A minibinder against a bacterial TetR/AcrR family regulator

The target was a bacterial transcriptional regulator of the TetR/AcrR family.

Target sequence: MSPKQQRGEATVELLLSTALRVYAESGQEGFTVTAVTTASKVSLGSLYHHFGSFDGLAAALYIRCLERLFDEMTAALERSRTARTGVRALVLAYLRFTQEHRDAALFLHASAYSGYLAARAEQIRAAKAARMAVIGAWMRPRMERGEIAPVPGPMVEVLVMGPVAEAARRWLSDTYDLDLAEAARVLPESIWRSLRPEPPGPSGTGGATDGGD

Starting binder sequence: MITRESLFERFLKKIRNALKALKKVDDDGDGEDDEEKRELLIRSALKDLRRTLEFYIVVFEDEEELEEEDEEEER

A model of the two together, with the target as the first chain:
């Protein structure tokens, strides 16, 4: 790798880490190209060279945060041996990420209606779909083997990620008093129960076994 | 991947941040409401620290349980 490539990669990393810090400190209203260039001491021209626009920087930051979250969740799935331990570990990984990387979690939960993310909505949608597909690929054979209840593909994200993402969103918000420890006590087993296979139905008591068979 | 040792380090960081916030109250003010502001900040910081500690205890214990369950399955 050339020295010029190394300096370019270092500049990208500096801009992404600075942008995340600016968002975390100043919220949506303070998240501007000027705030990022000022805090990073990187010129506007250099920022545009690497990202094309502020919208491009924001999309790249979103995707970076998404990768960090999904890398944690995927690693948790890979270490597990059963459907139950996998689902529970995935939920715990989401909650740990939220606690440990509050800035990244906050940016991921930024409104889907923000202008800079809306301008790159297709790029972001594709990145989310690619990451969810990895979790789906872990789940699908387990559904086929009866280890996880069969759910339609579109419902997998809703059932698995929905509850933990909502708990994280509330914990990150100043308007809710949600305790993330309570989320960690409740959600892993609750989400697993929503996905565990139904036991075979009991035979009817009026069925073939009534005669003391 | 967050290790148990790195969890301890992150808890210490939260303590340091709370202490910085208290020092800022002392530096920024000397008015008659500084004691009340300090008291509210301390109460909020202690609540946050307790909840953070409880979170790590829950996660740590649950992860131990998952590891034990996986080891039984591997047998």
């Amino acid at each position: 790798m050339s020295p010029k490539q190394q300096r370019g990669e270092a500049t990208v990393e500096l801009l992404l880490s600075t942008a995340l810090r600016v968002y975390a400190e100043s919220g949506q209203e303070g998240f501007t190209v000027t705030a990022v260039t000022t805090a990073s001491k990187v010129s506007l021209g250099s920022l545009y060279h690497h990202f094309g626009s502020f919208d491009g920087l924001a999309a790249a930051l979103y995707i970076r945060c998404l990768e960090r979250l999904f890398d944690e969740m995927t690693a948790a799935l890979e270490r597990s041996r059963t459907a139950r331990t996998g689902v529970r570990a995935l939920v715990l990984a989401y909650l740990r990420f939220t606690q440990e990387h509050r800035d990244a979690a906050l940016f991921l939960h930024a409104s889907a209606y923000s202008g800079y993310l809306a301008a790159r909505a297709e790029q972001i949608r594709a990145a989310k779909a690619a990451r969810m597909a990895v979790i789906g690929a872990w789940m699908r054979p387990r559904m086929e083997r009866g280890e996880i209840a069969p759910v339609p593909g579109p419902m997998v994200e809703v059932l698995v990620m929905g509850p933990v993402a909502e708990a994280a969103r509330r914990w990150l918000s100043d308007t809710y008093d949600l305790d993330l420890a309570e989320a960690a006590r409740v959600l892993p087993e609750s989400i697993w129960r929503s996905l565990r296979p139904e036991p075979p139905g009991p035979s009817g008591t009026g069925g073939a076994t009534d005669g003391g068979d | 991947m967050i290790t148990r040792e790195s969890l301890f380090e992150r808890f210490l960081k939260k303590i340091r941040n709370a202490l910085k916030a208290l020092k800022k109250v002392d530096d920024d003010g000397d008015g008659e409401d500084d004691e009340e502001k300090r008291e509210l900040l301390i109460r909020s910081a202690l609540k946050d620290l307790r909840r953070t500690l409880e979170f790590y205890i829950v996660v740590f214990e649950d992860e131990e349980e998952l590891e034990e369950e996986d080891e039984e399955e591997e047998r």

All structures and outcomes described here were computed, and none was measured by experiment.

The first round tested p.Lys47Gln/p.Arg51Lys in the binder's second helix. Both original residues formed salt bridges with target Asp177, and Arg51 also lay against Asp179. The variant scored level with its parent, the starting design, and was set aside. Neither new side chain kept a steady contact, suggesting that these bridges contributed little.

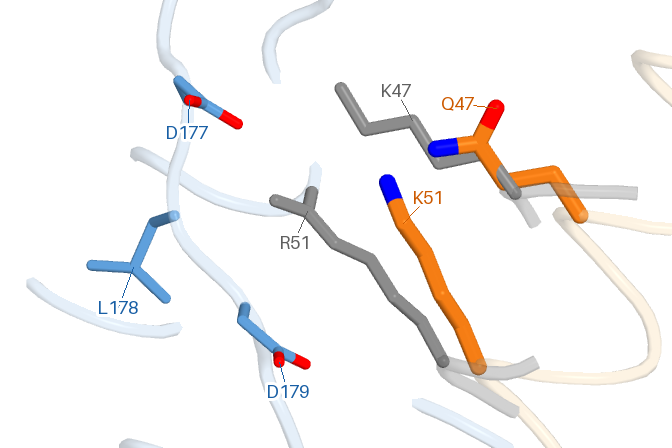
The p.Lys47Gln/p.Arg51Lys substitutions beside target Asp177 and Asp179, with old side chains in gray, new ones in orange and target residues in blue. The close-ups each come from a single predicted structure, whose polar contacts are dashed; the text follows the consensus of the predictions, so the two can differ.

Next came p.Val58Ala/p.Asp70Phe, in the same helix. Val58 rested on target Ala184 and Arg185, while Asp70 sat against Ser80, Arg81 and Thr85, hydrogen bonding to Thr85 and the Arg81 backbone. The design ranked far worse. No reliable binding mode was predicted, leaving the cause uncertain, although alanine offers less nonpolar surface and phenylalanine cannot make those hydrogen bonds.

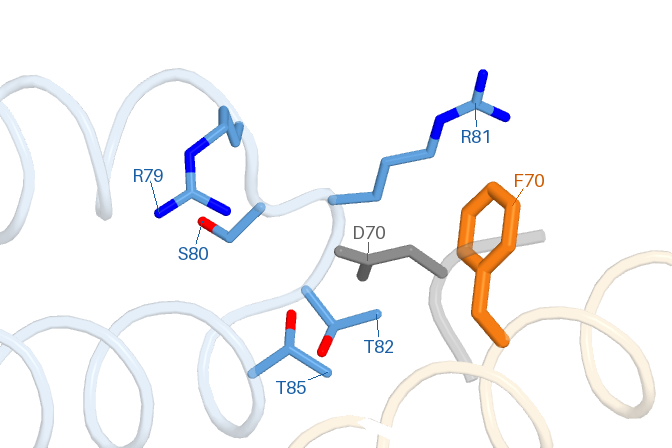
The p.Asp70Phe substitution near target Ser80, Arg81 and Thr85.

Round three introduced p.Ile2Val/p.Lys14Phe. Ile2, in the binder's N-terminal loop, touched target Glu100 and made a backbone hydrogen bond to Arg96; Lys14, in the first helix, only grazed Gln99. The ranking was essentially unchanged, and the parent stayed. Val2 merely brushed Arg96 and Phe14 found no lasting partner, so neither position seemed to bear much load in this parent.

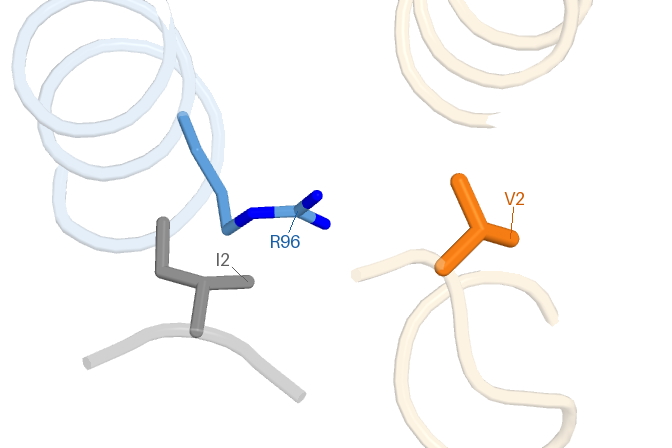
The p.Ile2Val substitution near target Arg96, with the old binder superimposed on the new pose.

In p.Thr3Trp/p.Glu63Trp, both sites faced target Arg96: Thr3 approached it lightly from the N-terminal loop, and Glu63 formed a salt bridge with it from the second helix. This variant scored below the parent. Its placement on the target was uncertain. The bulky indole rings may have been hard to accommodate, but neither could be singled out.

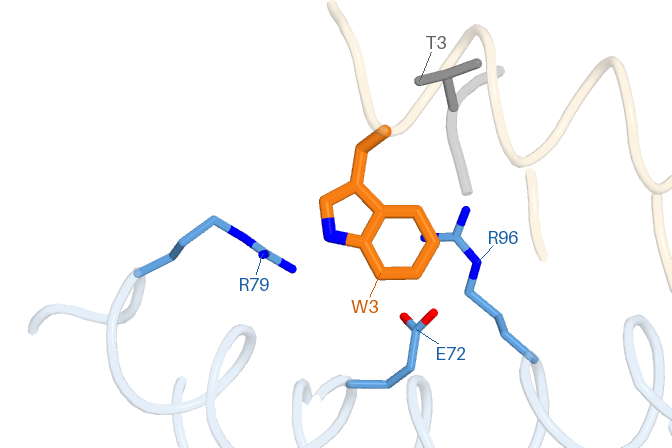
The p.Thr3Trp substitution near target Glu72, Arg79 and Arg96, with the variant superimposed on the earlier design's pose.

The fifth round, p.Lys14Arg/p.Glu63Asp, replaced the lysine skimming target Gln99 and the glutamate paired with Arg96, preserving both charges. It ranked worse. Arg14 still only skimmed Gln99, while the shorter Asp63 had no steady contact. Binder Ile2 also lost its hold on Arg96 and Glu100, and Arg51 left Asp179, so the decline may reflect a wider loosening than the missing salt bridge alone.

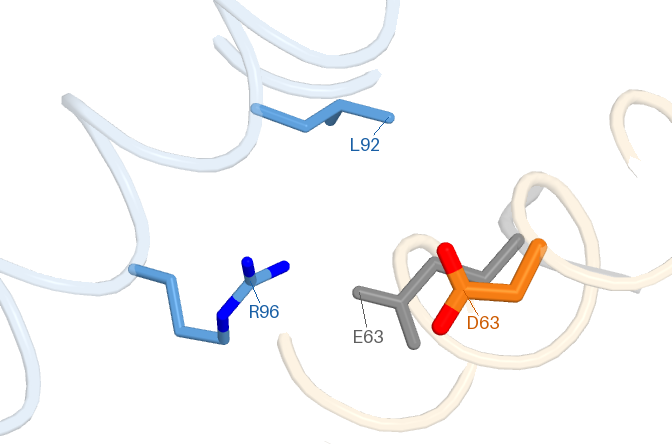
The p.Glu63Asp substitution near target Leu92 and Arg96.

Round six tried p.Val58Trp/p.Glu69Tyr. Val58 lay on target Ala184 and Arg185, and Glu69, farther along the helix, paired with Arg84 and touched Thr85. The design fell far below its parent, and no dependable pose emerged. Tryptophan may have been too large for a site that suited valine, and tyrosine removed a complementary charge; either could have mattered.

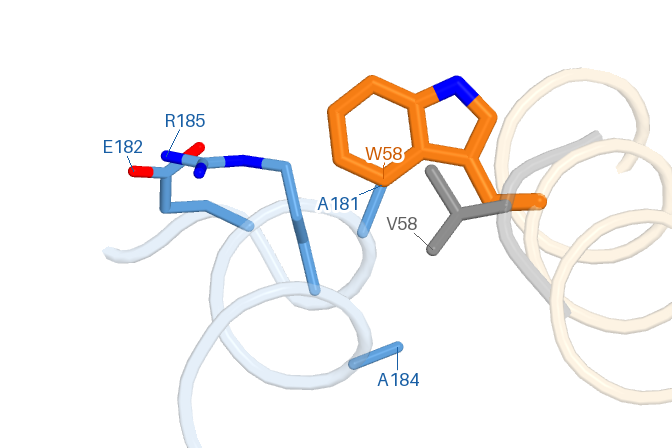
The p.Val58Trp substitution near target Ala181, Ala184 and Arg185.

The next pair was p.Leu7Val/p.Asp62Glu. Leu7, in the first helix, had no steady target contact, whereas Asp62 formed a salt bridge with target Arg88 and touched Leu92. The variant ranked better and became the parent. Glu62 kept both interactions and Val7 remained clear of the target. Binder Glu69 now packed against Arg84, while Ile2 lost its backbone bond to Arg96. Glutamate's extra methylene may have eased the fit, but an indirect effect of Val7 was also possible.

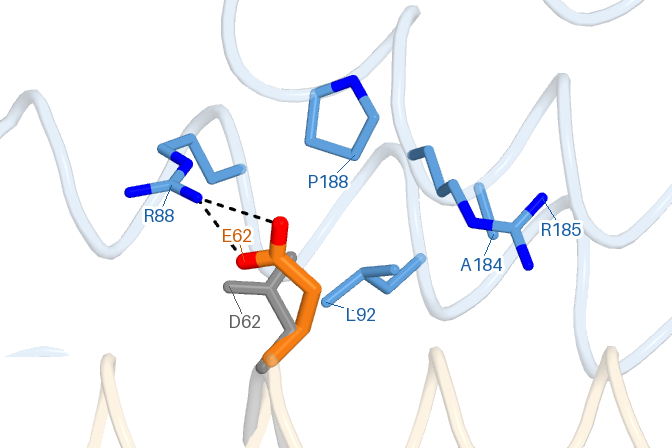
The p.Asp62Glu substitution beside target Arg88 and Leu92.

Round eight combined p.Glu62Arg/p.Glu63Val/p.Leu66Ile. Glu62 paired with target Arg88 and touched Leu92, Glu63 paired with Arg96, and Leu66 lay across Thr85, Arg88 and Ala89. This design scored above the parent and replaced it. Both salt bridges disappeared: Arg62 kept only the Leu92 contact and Val63 grazed that leucine, while Ile66 retained its predecessor's partners. At the binder's N-terminus, Ile2 settled onto Leu92 and Ala93, and the Met1 backbone bonded to Arg96. The added nonpolar packing plausibly outweighed the lost ion pairs, though no substitution could be credited individually.

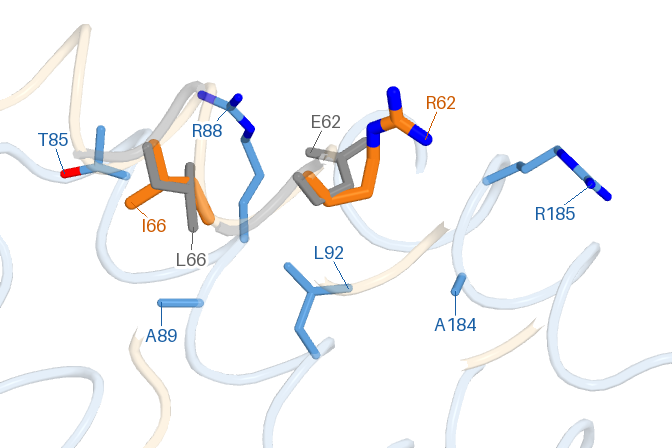
The p.Glu62Arg/p.Leu66Ile substitutions near target Thr85, Arg88, Ala89 and Leu92.

The ninth round made p.Ile2Tyr/p.Glu65His/p.Glu73Tyr. Ile2 now rested on target Leu92, Ala93 and Arg96; in the second helix, Glu65 brushed Arg88 and Glu73 touched Arg81 and Thr82. The result ranked worse. His65 and Tyr73 kept similar contacts, but Tyr2 left Leu92 and Ala93 to lie against Arg79 and Arg96. Binder Thr3 lost Arg79, and Ser6 and Tyr56 lost Arg96. A poor fit of the aromatic ring at position 2 was the likeliest explanation.

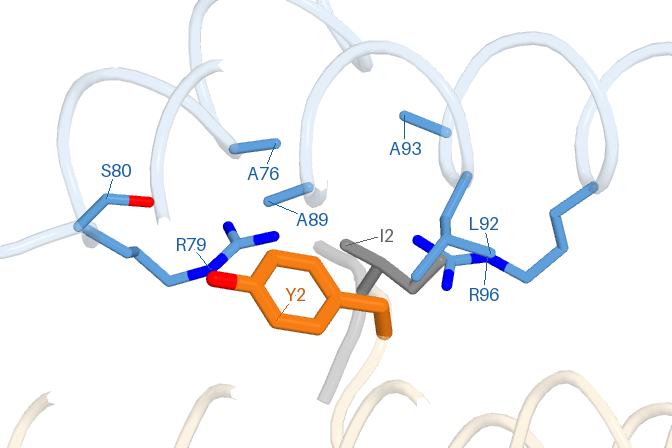
The p.Ile2Tyr substitution among target Arg79, Leu92, Ala93 and Arg96.

With p.Lys14Gln/p.Arg62Glu, round ten replaced a lysine that had no steady partner and the arginine lying on target Leu92. The variant scored on a par with the parent and was not kept. Glu62 recovered the Arg88 salt bridge, joined by binder Glu65, and Gln14 brushed Gln99 and Glu100. Meanwhile Ile2 lost Ala93 and Tyr56 lost Arg96. Since either charge served at position 62, the shared ability to lay methylene groups on Leu92 may have mattered more.

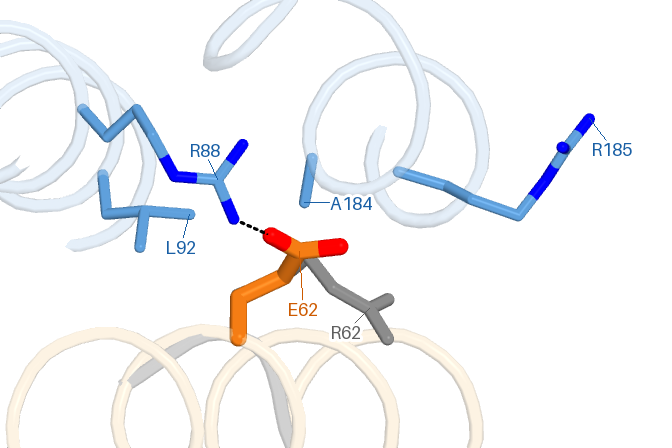
The p.Arg62Glu substitution beside target Arg88 and Leu92.

Round eleven tested p.Ile2Leu/p.Lys14Gln/p.Arg62Glu, repeating those substitutions and also replacing the isoleucine on target Leu92, Ala93 and Arg96. It ranked neither better nor worse, leaving the parent in place. Leu2 kept Leu92 and Arg96 and exchanged Ala93 for Ala89. The Arg88 bridges reappeared, while binder Thr3 lost Arg79 and Glu54 lost Ala181 and Arg185. Leucine appeared to be an adequate aliphatic stand-in for isoleucine.

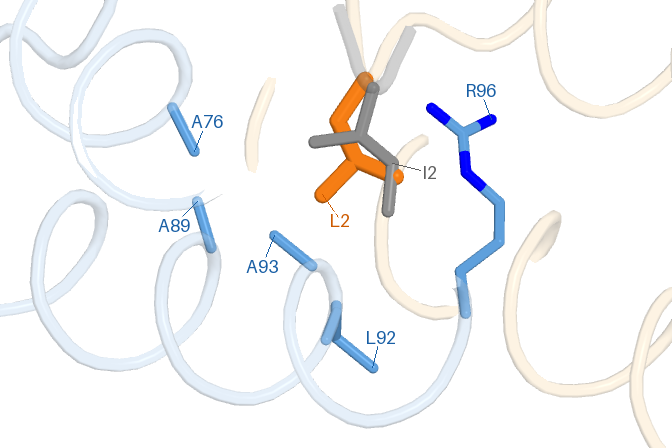
The p.Ile2Leu substitution among target Ala89, Leu92, Ala93 and Arg96.

In the twelfth round the substitutions were p.Met1Ser/p.Tyr56Thr. Met1 touched target Arg79 and made backbone hydrogen bonds to Glu72 and Arg96. Tyr56, in the second helix, covered Arg96, Gln99 and Glu100 and hydrogen bonded to the last. The variant scored above its parent and was carried forward. Ser1 kept only the backbone bond to Arg96, Thr56 had no steady contact, and binder Glu54 left Ala181 and Arg185. The binder's first helix, however, engaged more closely: Arg10 paired with Glu72 and packed against Arg96, and Lys14 hydrogen bonded to Gln99. The smaller side chains may have made room for this, although their contributions were not separated.

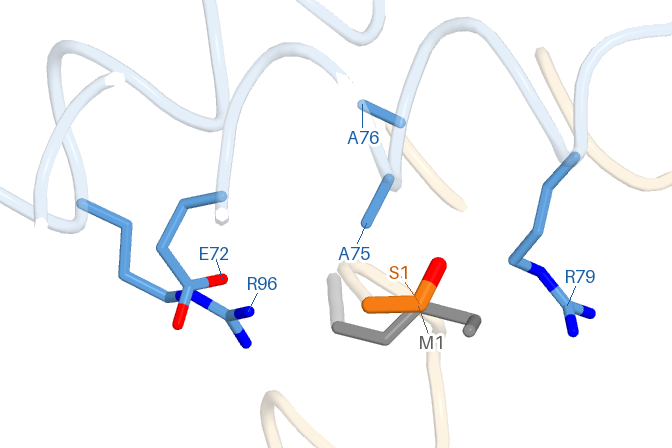
The p.Met1Ser substitution near target Glu72, Arg79 and Arg96.

Round thirteen applied p.Asp70Asn/p.Glu74Ala near the binder's C-terminus. Asp70 hydrogen bonded to target Thr85 and the Arg81 backbone, and Glu74 lay along Arg81 in a salt bridge. The design ranked far worse. Asn70 preserved the aspartate's contacts, but Ala74 scarcely reached Arg81. Binder Glu54 regained its partners, while Ile2 lost Leu92, Thr3 lost Arg79 and Ser6 lost Arg96. Removing negative charge beside Arg81 probably contributed, perhaps together with the looser N-terminus.

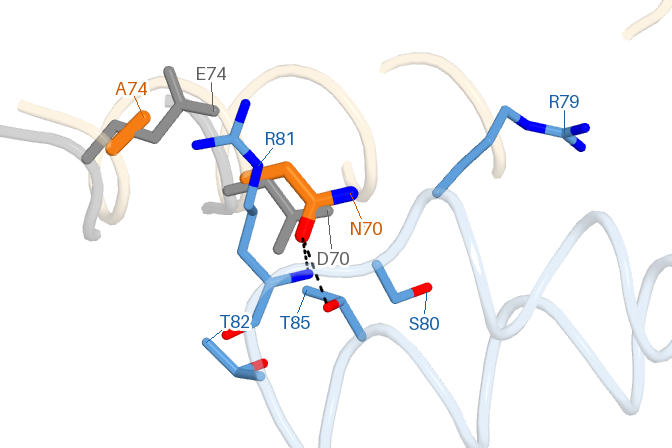
The p.Asp70Asn/p.Glu74Ala substitutions near target Ser80, Arg81 and Thr85.

The following round, p.Asp33Leu/p.Asp70Asn, again replaced the aspartate bonded to target Arg81 and Thr85, this time with Asp33, a second-helix residue lacking steady target contact. Its score was comparable to that of the parent, which was retained. Asn70 kept the same hydrogen bonds and Leu33 stayed off the target. A neutral amide could evidently serve at position 70 in this setting, which pointed toward Glu74 as a factor in the preceding round.

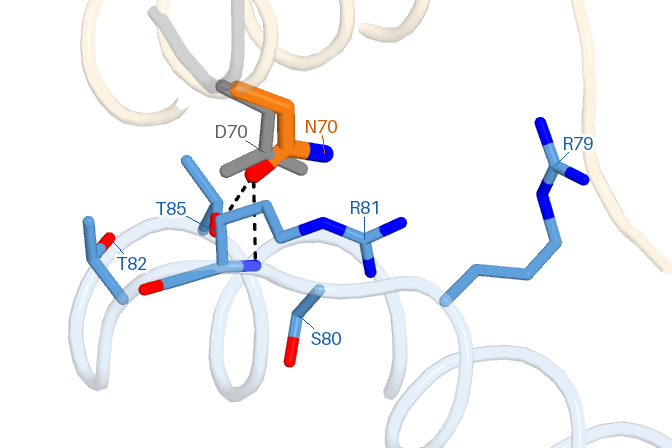
The p.Asp70Asn substitution beside target Ser80, Arg81 and Thr85.

Round fifteen used p.Glu32Asn/p.Asp70Asn. Glu32, also in the second helix, had no steady target partner, and Asp70 held its hydrogen bonds to target Arg81 and Thr85. This variant scored far below the parent. Asn70 again kept those bonds and Asn32 made no lasting contact, so the contacts did not explain the drop. Asparagine at position 70 therefore could not be assumed harmless, nor Glu74 alone blamed for the earlier decline.

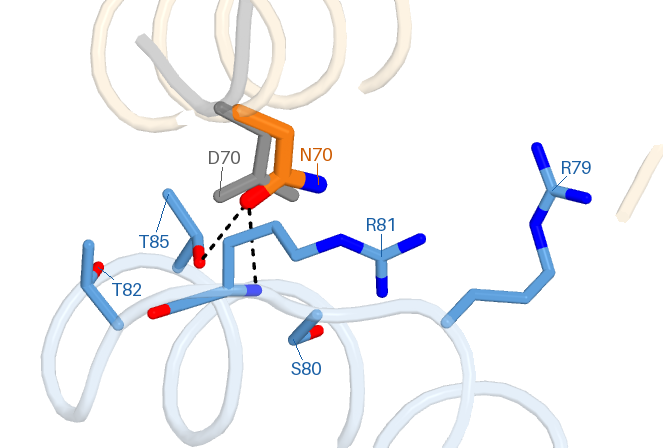
The p.Asp70Asn substitution with target Arg81, Thr82 and Thr85.

The sixteenth round introduced p.Phe55Ala/p.Glu74Thr. Phe55 was nestled among target Leu95, Arg96, Gln99, Leu180, Ala181 and Ala184, and Glu74 paired with Arg81. The variant ranked far worse. Ala55 reached only Leu180, Thr74 touched Arg81 without a salt bridge, and the binder shifted. Its Arg51 and Thr56 found hydrogen bonds to the Leu178 backbone and Gln99, respectively, but Ile2 left Leu92 and Arg96. The new polar contacts apparently could not replace an aromatic ring in a largely nonpolar site, though the lost charge may have shared the blame.

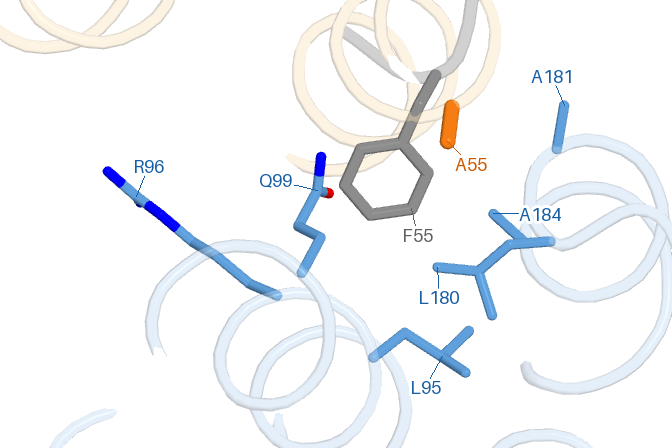
The p.Phe55Ala substitution among target Leu95, Arg96, Gln99, Leu180, Ala181 and Ala184.

Round seventeen tested p.Val58Ser/p.Glu74Trp, replacing the valine on target Ala184 and Arg185 and the glutamate paired with Arg81. It scored far below the parent. Ser58 traded the valine's partners for Ala181, hydrogen bonding to its backbone, and Trp74 lay on Arg81 with no charge to complement it. Binder Ile2, Thr3 and Ser6 lost Leu92, Arg79 and Arg96, respectively. Both the lost nonpolar packing and the lost ion pair were plausible causes.

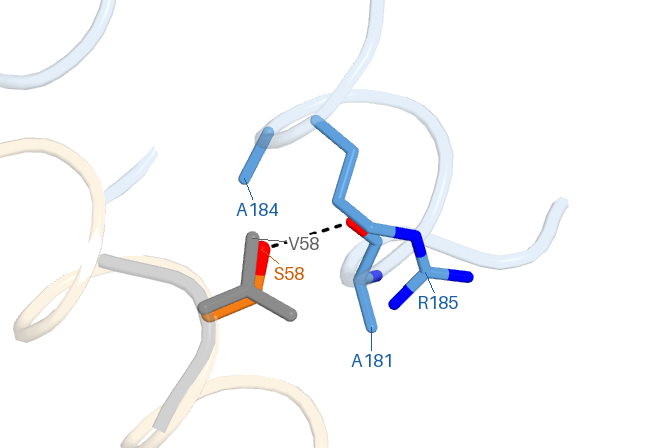
The p.Val58Ser substitution near target Ala181, Ala184 and Arg185.

The best design was the one from round twelve, carrying p.Met1Ser/p.Leu7Val/p.Tyr56Thr/p.Asp62Arg/p.Glu63Val/p.Leu66Ile relative to the start. It ranked far better than the starting design, and its interface was predicted with confidence.

Final binder sequence: SITRESVFERFLKKIRNALKALKKVDDDGDGEDDEEKRELLIRSALKDLRRTLEFTIVVFERVEEIEEEDEEEER

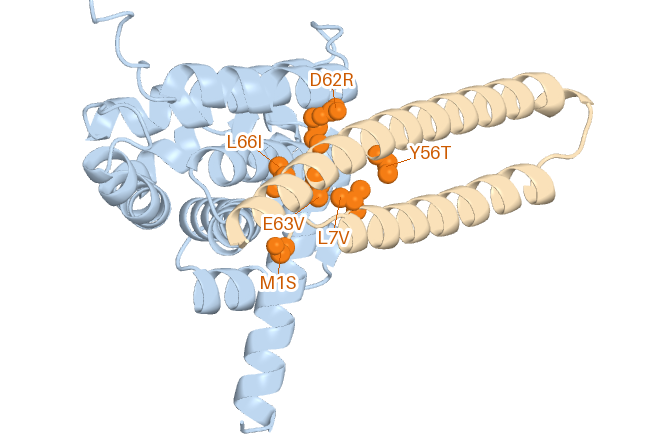
The final complex, with the target in pale blue, the binder in pale orange and side chains that differ from the start as orange spheres.

For this target, the predictions favored a line of nonpolar contacts along the binder's second helix: aromatic Phe55 in the site around target Leu95 and Leu180, compact Val58 on Ala184 and Arg185, a long side chain of either charge at position 62 on Leu92, and leucine or isoleucine at 66 on Ala89. Toward the C-terminus, they favored acidic Glu69 and Glu74 facing target Arg84, Arg88 and Arg81, with Asp70 hydrogen bonding to Thr85 and the Arg81 backbone. At the N-terminus, isoleucine or leucine at position 2 suited target Leu92. Small residues at 1 and 56 accompanied closer contact of binder Arg10 and Lys14 with target Glu72, Gln99 and Glu100, while the salt bridges from binder positions 47, 51 and 63 appeared dispensable.

The predictions disfavored designs that shrank Phe55, replaced Val58 with a smaller or much larger residue, removed the charge of Glu74, or placed bulky aromatics at 2, 3, 63, 69 or 70. Because every substitution was tested alongside another, these preferences remain inferences about predicted binding.